# Side-chain edits in a minibinder against GrlR

A tryptophan projects from a β-strand of GrlR, a negative regulator of type III secretion from Bradyrhizobium erythrophlei. The starting design, a 73-residue minibinder, laid two helices across this tryptophan and the surrounding strands. All structures and outcomes here were computed, and none has been verified by measurement.

Target sequence: MLRNGSYSAWFRTRHQEGTGVMQGEGTGVIELNDGKVAGGDTGLAYTGSYVVDGDKFTAFIATERHTPGQPSVFGIGIDDVNLTLTGKSTPTTASCTGTAKQAPGLAFEATLVRIANQPRALPSAPTRPRSPAAVIINPSQIARDARSKK

Starting binder: QKMSIEEQVKRFLRSFRKNSYRIIKRRIEEENPDLDDEEIEEKAEEELEEYEEENLPEFVEEVKEIFEEMQKQ

This is the structural model for those sequences.
Amino acid sequence: MLRNGSYSAWFRTRHQEGTGVMQGEGTGVIELNDGKVAGGDTGLAYTGSYVVDGDKFTAFIATERHTPGQPSVFGIGIDDVNLTLTGKSTPTTASCTGTAKQAPGLAFEATLVRIANQPRALPSAPTRPRSPAAVIINPSQIARDARSKK
Amino acid sequence: QKMSIEEQVKRFLRSFRKNSYRIIKRRIEEENPDLDDEEIEEKAEEELEEYEEENLPEFVEEVKEIFEEMQKQ
Repeated sequence: MLRNGSYSAWFRTRHQEGTGVMQGEGTGVIELNDGKVAGGDTGLAYTGSYVVDGDKFTAFIATERHTPGQPSVFGIGIDDVNLTLTGKSTPTTASCTGTAKQAPGLAFEATLVRIANQPRALPSAPTRPRSPAAVIINPSQIARDARSKK
Repeated sequence: QKMSIEEQVKRFLRSFRKNSYRIIKRRIEEENPDLDDEEIEEKAEEELEEYEEENLPEFVEEVKEIFEEMQKQ
């Protein structure tokens, strides 16, 4: 059953005709909270909703570019899309597939794992952005992340 | 062209580590506003390593099953 929390998402698109050649690949962070979706990556923000029925779910996700950068997984110039997804979940994982209205020739696939991240302290008084992936990673932070990947 | 299951798991894990590190680092920054960047990064790396040791074996098998199921379709 799909749980509230933060998820690491790995997603890809592929052409539905022919050999199913991969068009794009990406990763982002998704926050799920009682039927609401928020999230993003270094270039795009995600918002939307989902409905759970046992281990199955349906989601409706809108994307919007917040920072110039790499093309979305849907291709050059296709940044603002509306995804309709269906999927299934366990307490720790989820998978879904679907399509975007703006890129009808592409199939979208995503695999998610819940990040067990418990706050060690109370949240600060002013609310920070709740979508960690919506926070823009600056170049110095990227260099440090690359160094920490062994 | 279809990517092997092993390559899909590898790319998934790379994404997971990157995203988990960012979330952990953000929380540590919030909890420790007076620490410098190096101290925060050391804490985040340590916490990520502990998290991976405790959790990766369990969900890797689920993720493999997901990729196998998707590949059949």

Each variant was built on, and compared with, the reference: the best design at that point, initially the starting one. All edited residues belong to the binder.

## Helix 1 and the rim of the site

The variant with Lys10Glu, Arg17Tyr and Asn19His registered lower predicted affinity. Asn19, in helix 1, had hydrogen-bonded to the target's Ser8, Thr27 and Gly28 backbone; histidine kept only the Ser8 bond. Tyr17 reached target Pro139 and Ile142, Glu10 grazed target Ile137, and the binder shifted. The histidine ring may fit this polar patch less well than a small amide.

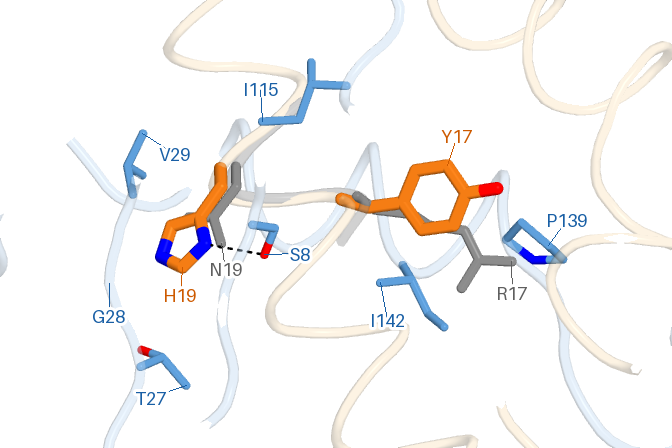
Asn19His and Arg17Tyr near target Ser8, Thr27, Pro139 and Ile142, with old side chains gray, new ones orange and target residues blue. In every panel, a dashed line is a polar contact in that particular model; the discussion ignores those that don't recur across predictions.

Together, Ser15Glu, Asp37Gly and Met70Tyr seemed to hurt predicted binding badly. The longer, charged Glu15 lost serine's hydrogen bond to target Thr27. In helix 2, Tyr70 extended beyond target Glu109 to Arg12 and Arg14, while position 37 stayed off the interface, where glycine could have loosened the helix.

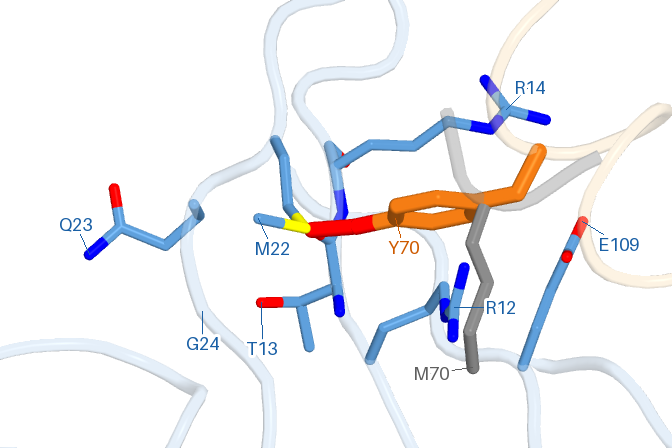
Met70Tyr near target Arg12, Arg14 and Glu109.

After Gln8Asn and Arg27Lys, the binder was predicted to hold the target more loosely than the reference did. Asn8 still met target Trp10, but Lys27 only skimmed the target's Asn117–Pro119 stretch, where arginine's broad guanidinium had offered more packing surface.

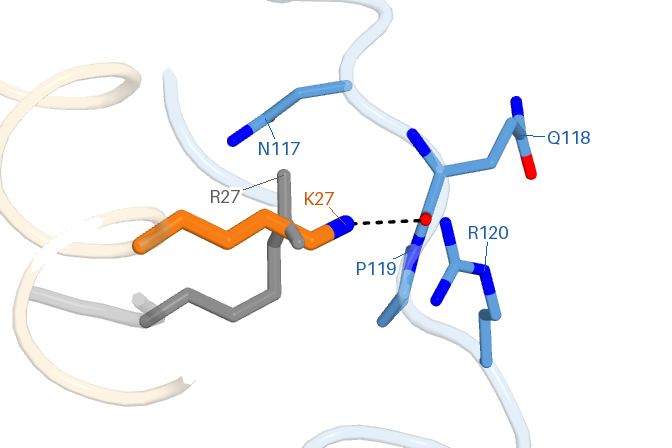
Arg27Lys beside target Asn117, Gln118 and Pro119.

Predicted affinity rose with Lys10Glu, Ile23Val and Arg26Lys, and this variant became the reference. Val23 kept isoleucine's contacts with target Val29 and Asn117 and added Ile115; positions 10 and 26 had no lasting contact. As the binder shifted, its Gln8 gained a hydrogen bond to target Arg12 and its Ser15 lost the one to Thr27. The smaller valine may have let helix 1 settle, although no edit was isolated.

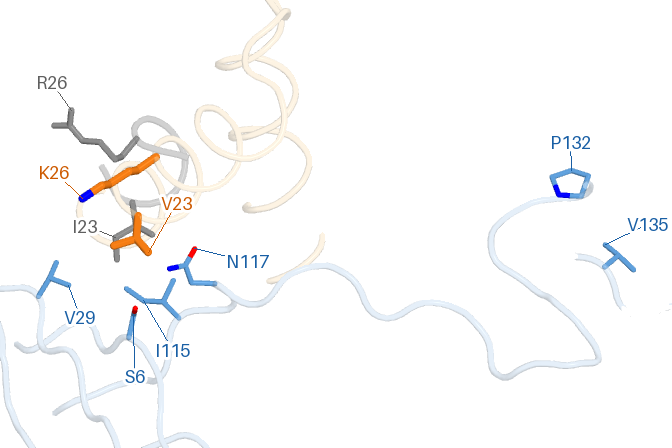
Ile23Val and Arg26Lys, with target Val29, Ile115 and Asn117.

## The central strands and their flanks

The combination of Arg11Lys, Phe16Tyr and Glu31Lys appeared to weaken modelled binding. Lys11 preserved the salt bridge to target Glu25, Tyr16 added a hydrogen bond to the target's Arg114 backbone, and position 31 lost a faint touch on target Pro119. These contacts did not readily explain the decline.

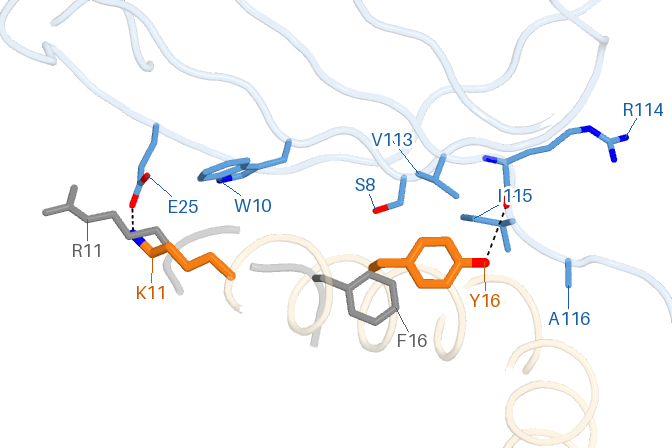
Phe16Tyr and Arg11Lys near target Trp10, Glu25, Val113 and Arg114.

With Arg17Tyr and Ser20Ala, the expected grip was looser than the reference's. Ala20 lay against target Ile115, as serine had, and Tyr17 again reached target Pro139 and Ile142. The binder moved, losing hydrogen bonds from its Gln8 to target Arg12 and from its Tyr51 to the Arg114 backbone, which may have outweighed the peripheral gain.

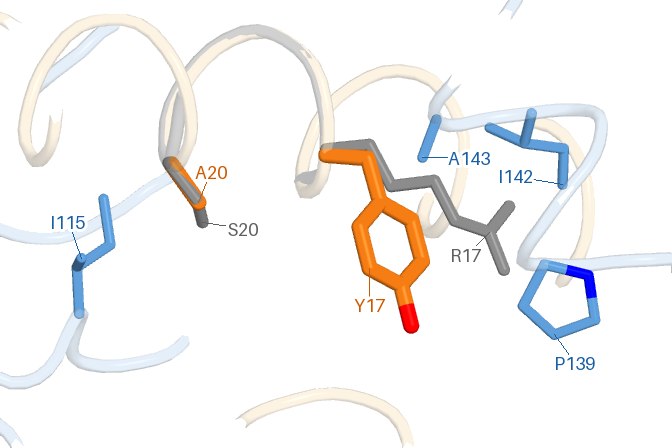
Arg17Tyr and Ser20Ala near target Ile115, Pro139 and Ile142.

Phe16Trp, Glu31Val and Glu62Ile produced a large fall in predicted affinity. In helix 2, Glu62 had hydrogen-bonded to target Thr90 and Thr93, which isoleucine's hydrocarbon side chain cannot do. Trp16 remained on target Val113 and reached Ser8, while Val31 made no lasting contact. Lost polar pairing and added central bulk were both plausible causes.

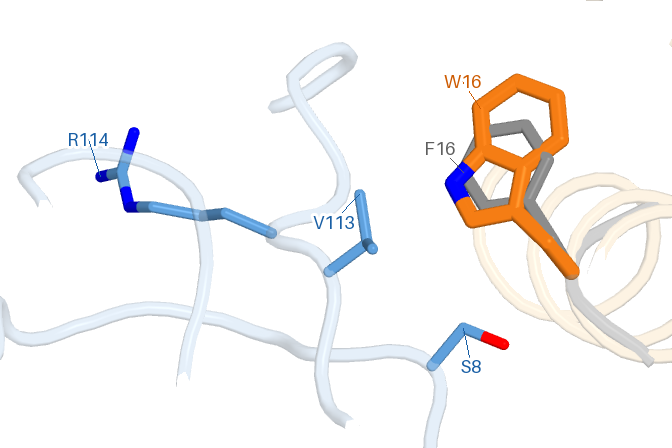
Phe16Trp beside target Ser8, Val113 and Arg114.

The Met3Trp, Phe12Leu and Glu69Asp edits seemed to make little net difference to predicted binding, and the reference stood. Leu12 covered target Trp10, Thr111 and Val113 as phenylalanine had, suggesting that an aliphatic side chain could also serve there. Trp3, in the N-terminal loop, spread from target Met22 to Trp10 and Glu25, and Asp69 kept the salt bridge to target Lys88.

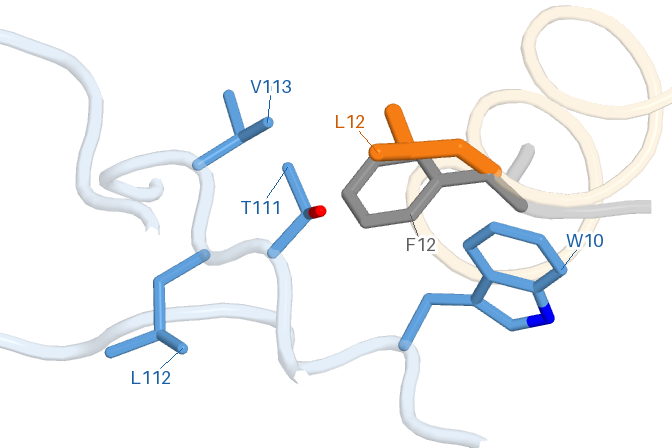
Phe12Leu against target Trp10, Thr111 and Val113.

After Arg17Tyr and Glu68Ala, the modelled hold on the target slackened. Position 68 stayed off the interface, while Tyr17 met target Ile142 and Ala143, which arginine had not engaged. Once more the binder shifted and its Gln8 lost the bond to target Arg12.

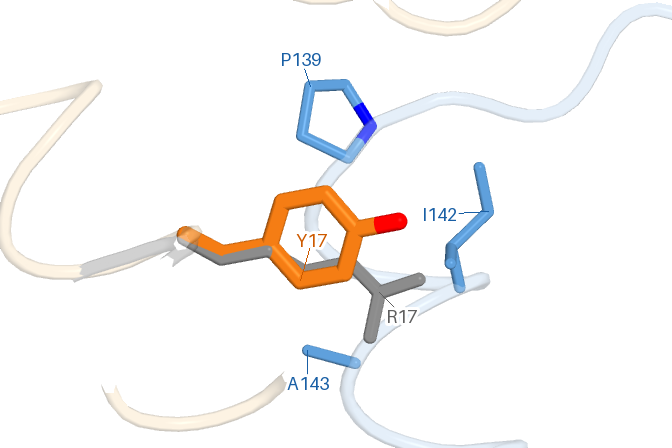
Arg17Tyr near target Pro139, Ile142 and Ala143.

## Polar strand residues and the helix 2 face

Computed affinity went down with Arg11Glu, Asn19His and Met70Gln. Glu11 replaced the salt bridge to target Glu25 with a probably repulsive pairing of like charges, and His19 again lacked the bonds to target Thr27 and Gly28. New hydrogen bonds from Gln70 to target Arg12 and Thr111 apparently did not compensate.

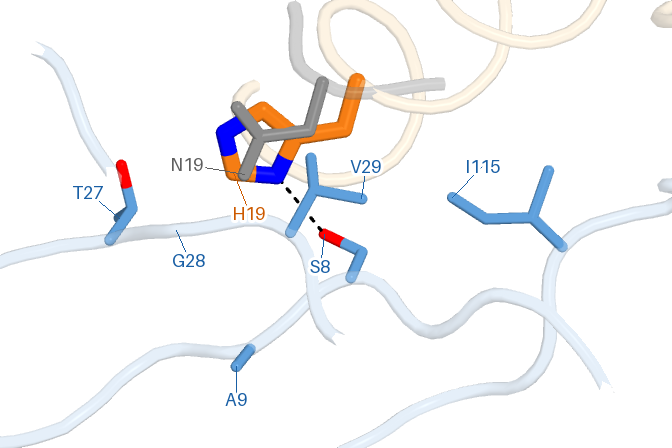
Asn19His beside target Ser8, Thr27, Gly28 and Val29.

Arg17Tyr, Glu61Lys and Val63Leu appeared to leave predicted binding about level, and were not carried forward. Positions 17 and 61 made no lasting contact here. In helix 2, Leu63 only brushed target Thr111 and Val113, whereas valine had sat firmly on Thr111, so the longer side chain brought no evident packing benefit.

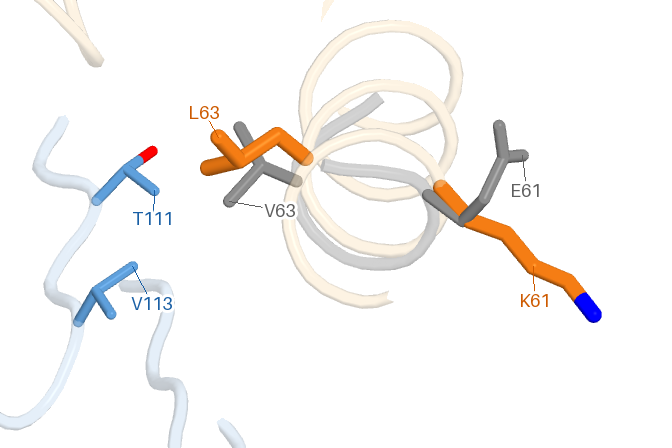
Val63Leu and Glu61Lys, with target Thr111 and Val113.

With Met3Asn and Asn19His, the binder was expected to hold on less tightly than the reference. The short, polar Asn3 gave up methionine's contact with target Met22. His19 kept bonds to target Ser8 and Gly28 this time but still missed the one to Thr27, and binder Val23 came off target Val29.

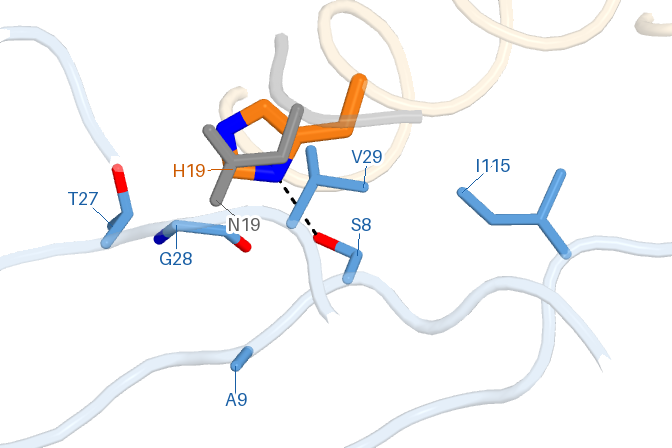
Asn19His among target Ser8, Thr27, Gly28 and Val29.

The Arg11Lys and Ile66Tyr variant showed a steep drop in predicted affinity. No reliable binding position emerged, so its contacts could not be read. Lysine at 11 had earlier kept its salt bridge, which cast suspicion on the tyrosine, possibly too large for isoleucine's place against target Ser95 and Thr111.

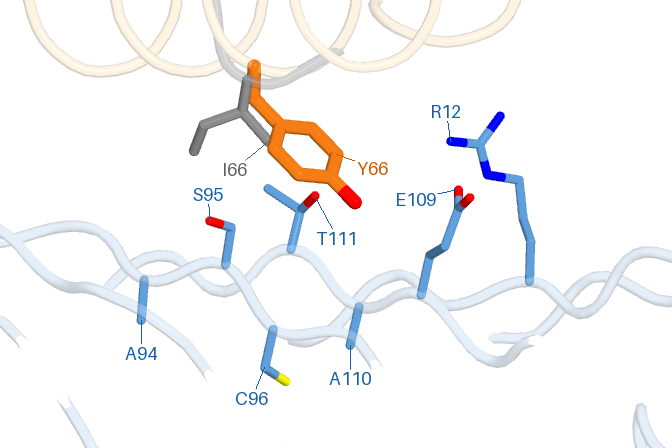
Ile66Tyr, laid onto the reference pose, near target Ser95 and Thr111.

## Helix 1 along the target's Val29 and Ile115

Lys2Val with Asn19Tyr seemed to damage predicted binding severely, and this binder could not be placed with confidence either. Lys2 had made no lasting contact, so the likelier cause was a bulky ring displacing Asn19's hydrogen bonds to target Ser8, Thr27 and Gly28.

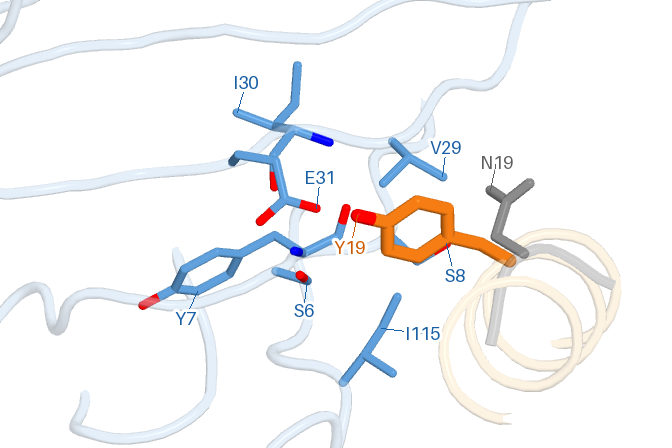
Asn19Tyr, laid onto the reference pose, near target Ser8 and Val29.

After Ser20Ala and Ile24Tyr, the binder was predicted to hold on more tightly, and this variant became the reference. Ile24 had only grazed the target, whereas Tyr24 rested on target Ile115 and hydrogen-bonded to its backbone. Ala20 stayed on Ile115, and binder Phe16 and Tyr51 joined it there. Tyrosine's ring and hydroxyl plausibly suited this partly greasy, partly polar strand, though a contribution from alanine could not be excluded.

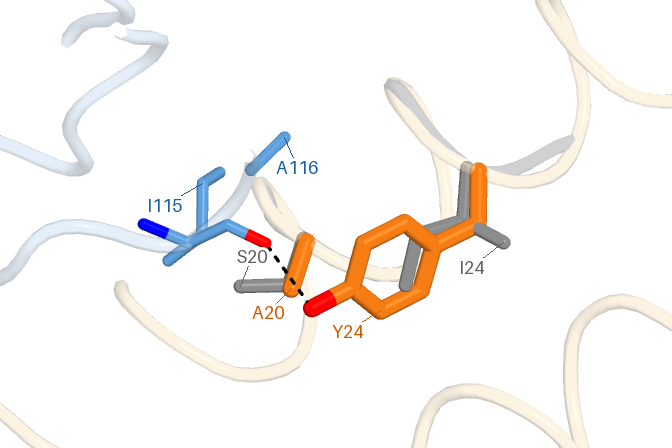
Ile24Tyr and Ser20Ala beside target Ile115 and Ala116.

Asn19Arg and Glu31Tyr sent predicted affinity sharply down. Arg19 bonded to target Thr27 but not to Ser8 or Gly28, and Tyr31 made only faint contacts. Binder Gln8 and Arg11 both left target Trp10, suggesting that the long arginine had displaced helix 1.

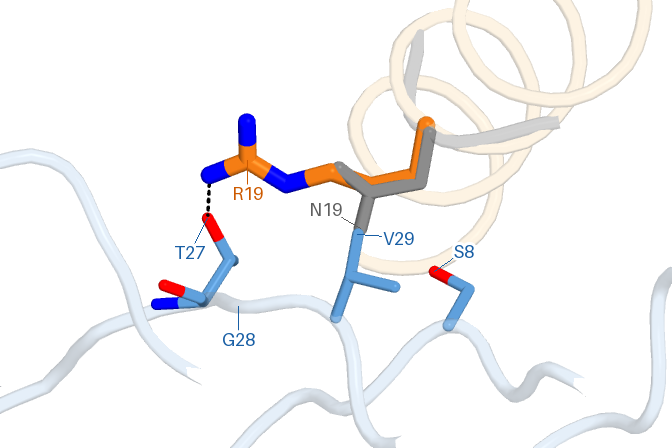
Asn19Arg beside target Ser8, Thr27, Gly28 and Val29.

## The interface as a whole

The best design carried Lys10Glu, Ser20Ala, Ile23Val, Ile24Tyr and Arg26Lys. It was predicted to bind far better than the start, with a confidently modelled interface.

Final binder: QKMSIEEQVERFLRSFRKNAYRVYKKRIEEENPDLDDEEIEEKAEEELEEYEEENLPEFVEEVKEIFEEMQKQ

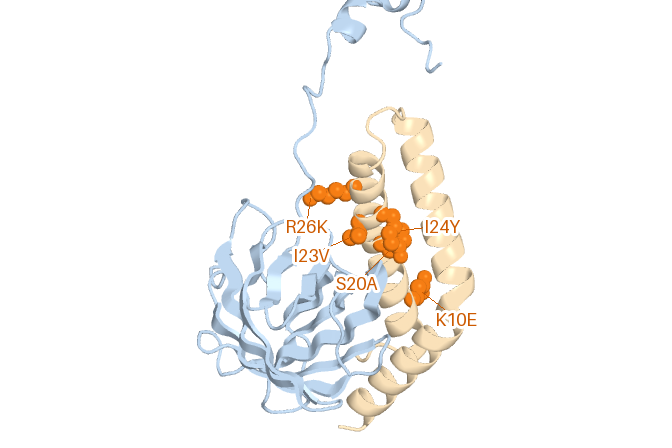
The final complex, with the target pale blue, the binder pale orange and side chains that differ from the start as orange spheres.

The predictions favored hydrophobic cover over the target's Trp10, Thr111 and Val113, supplied by binder Phe12 (or possibly leucine), Phe16, Phe59, Val63, Ile66 and Phe67. Around target Ile115, they favored small side chains at binder positions 20 and 23 beside a backbone-bonding tyrosine at 24.

Among polar contacts, binder Asn19 had the strongest support: every variant replacing it had weaker predicted binding. The favored design also paired binder Arg11 with target Glu25, Gln8 with Arg12, Glu62 with Thr90 and Thr93, and Tyr51 with the Arg114 backbone.

The predictions argued against larger side chains at binder positions 16, 19 and 66, negative charge at 11 or 15, and a nonpolar residue at 62. Reaching for the target's C-terminal region with tyrosine at 17 never brought a predicted gain. Because edits always came in groups, each of these preferences remains an inference.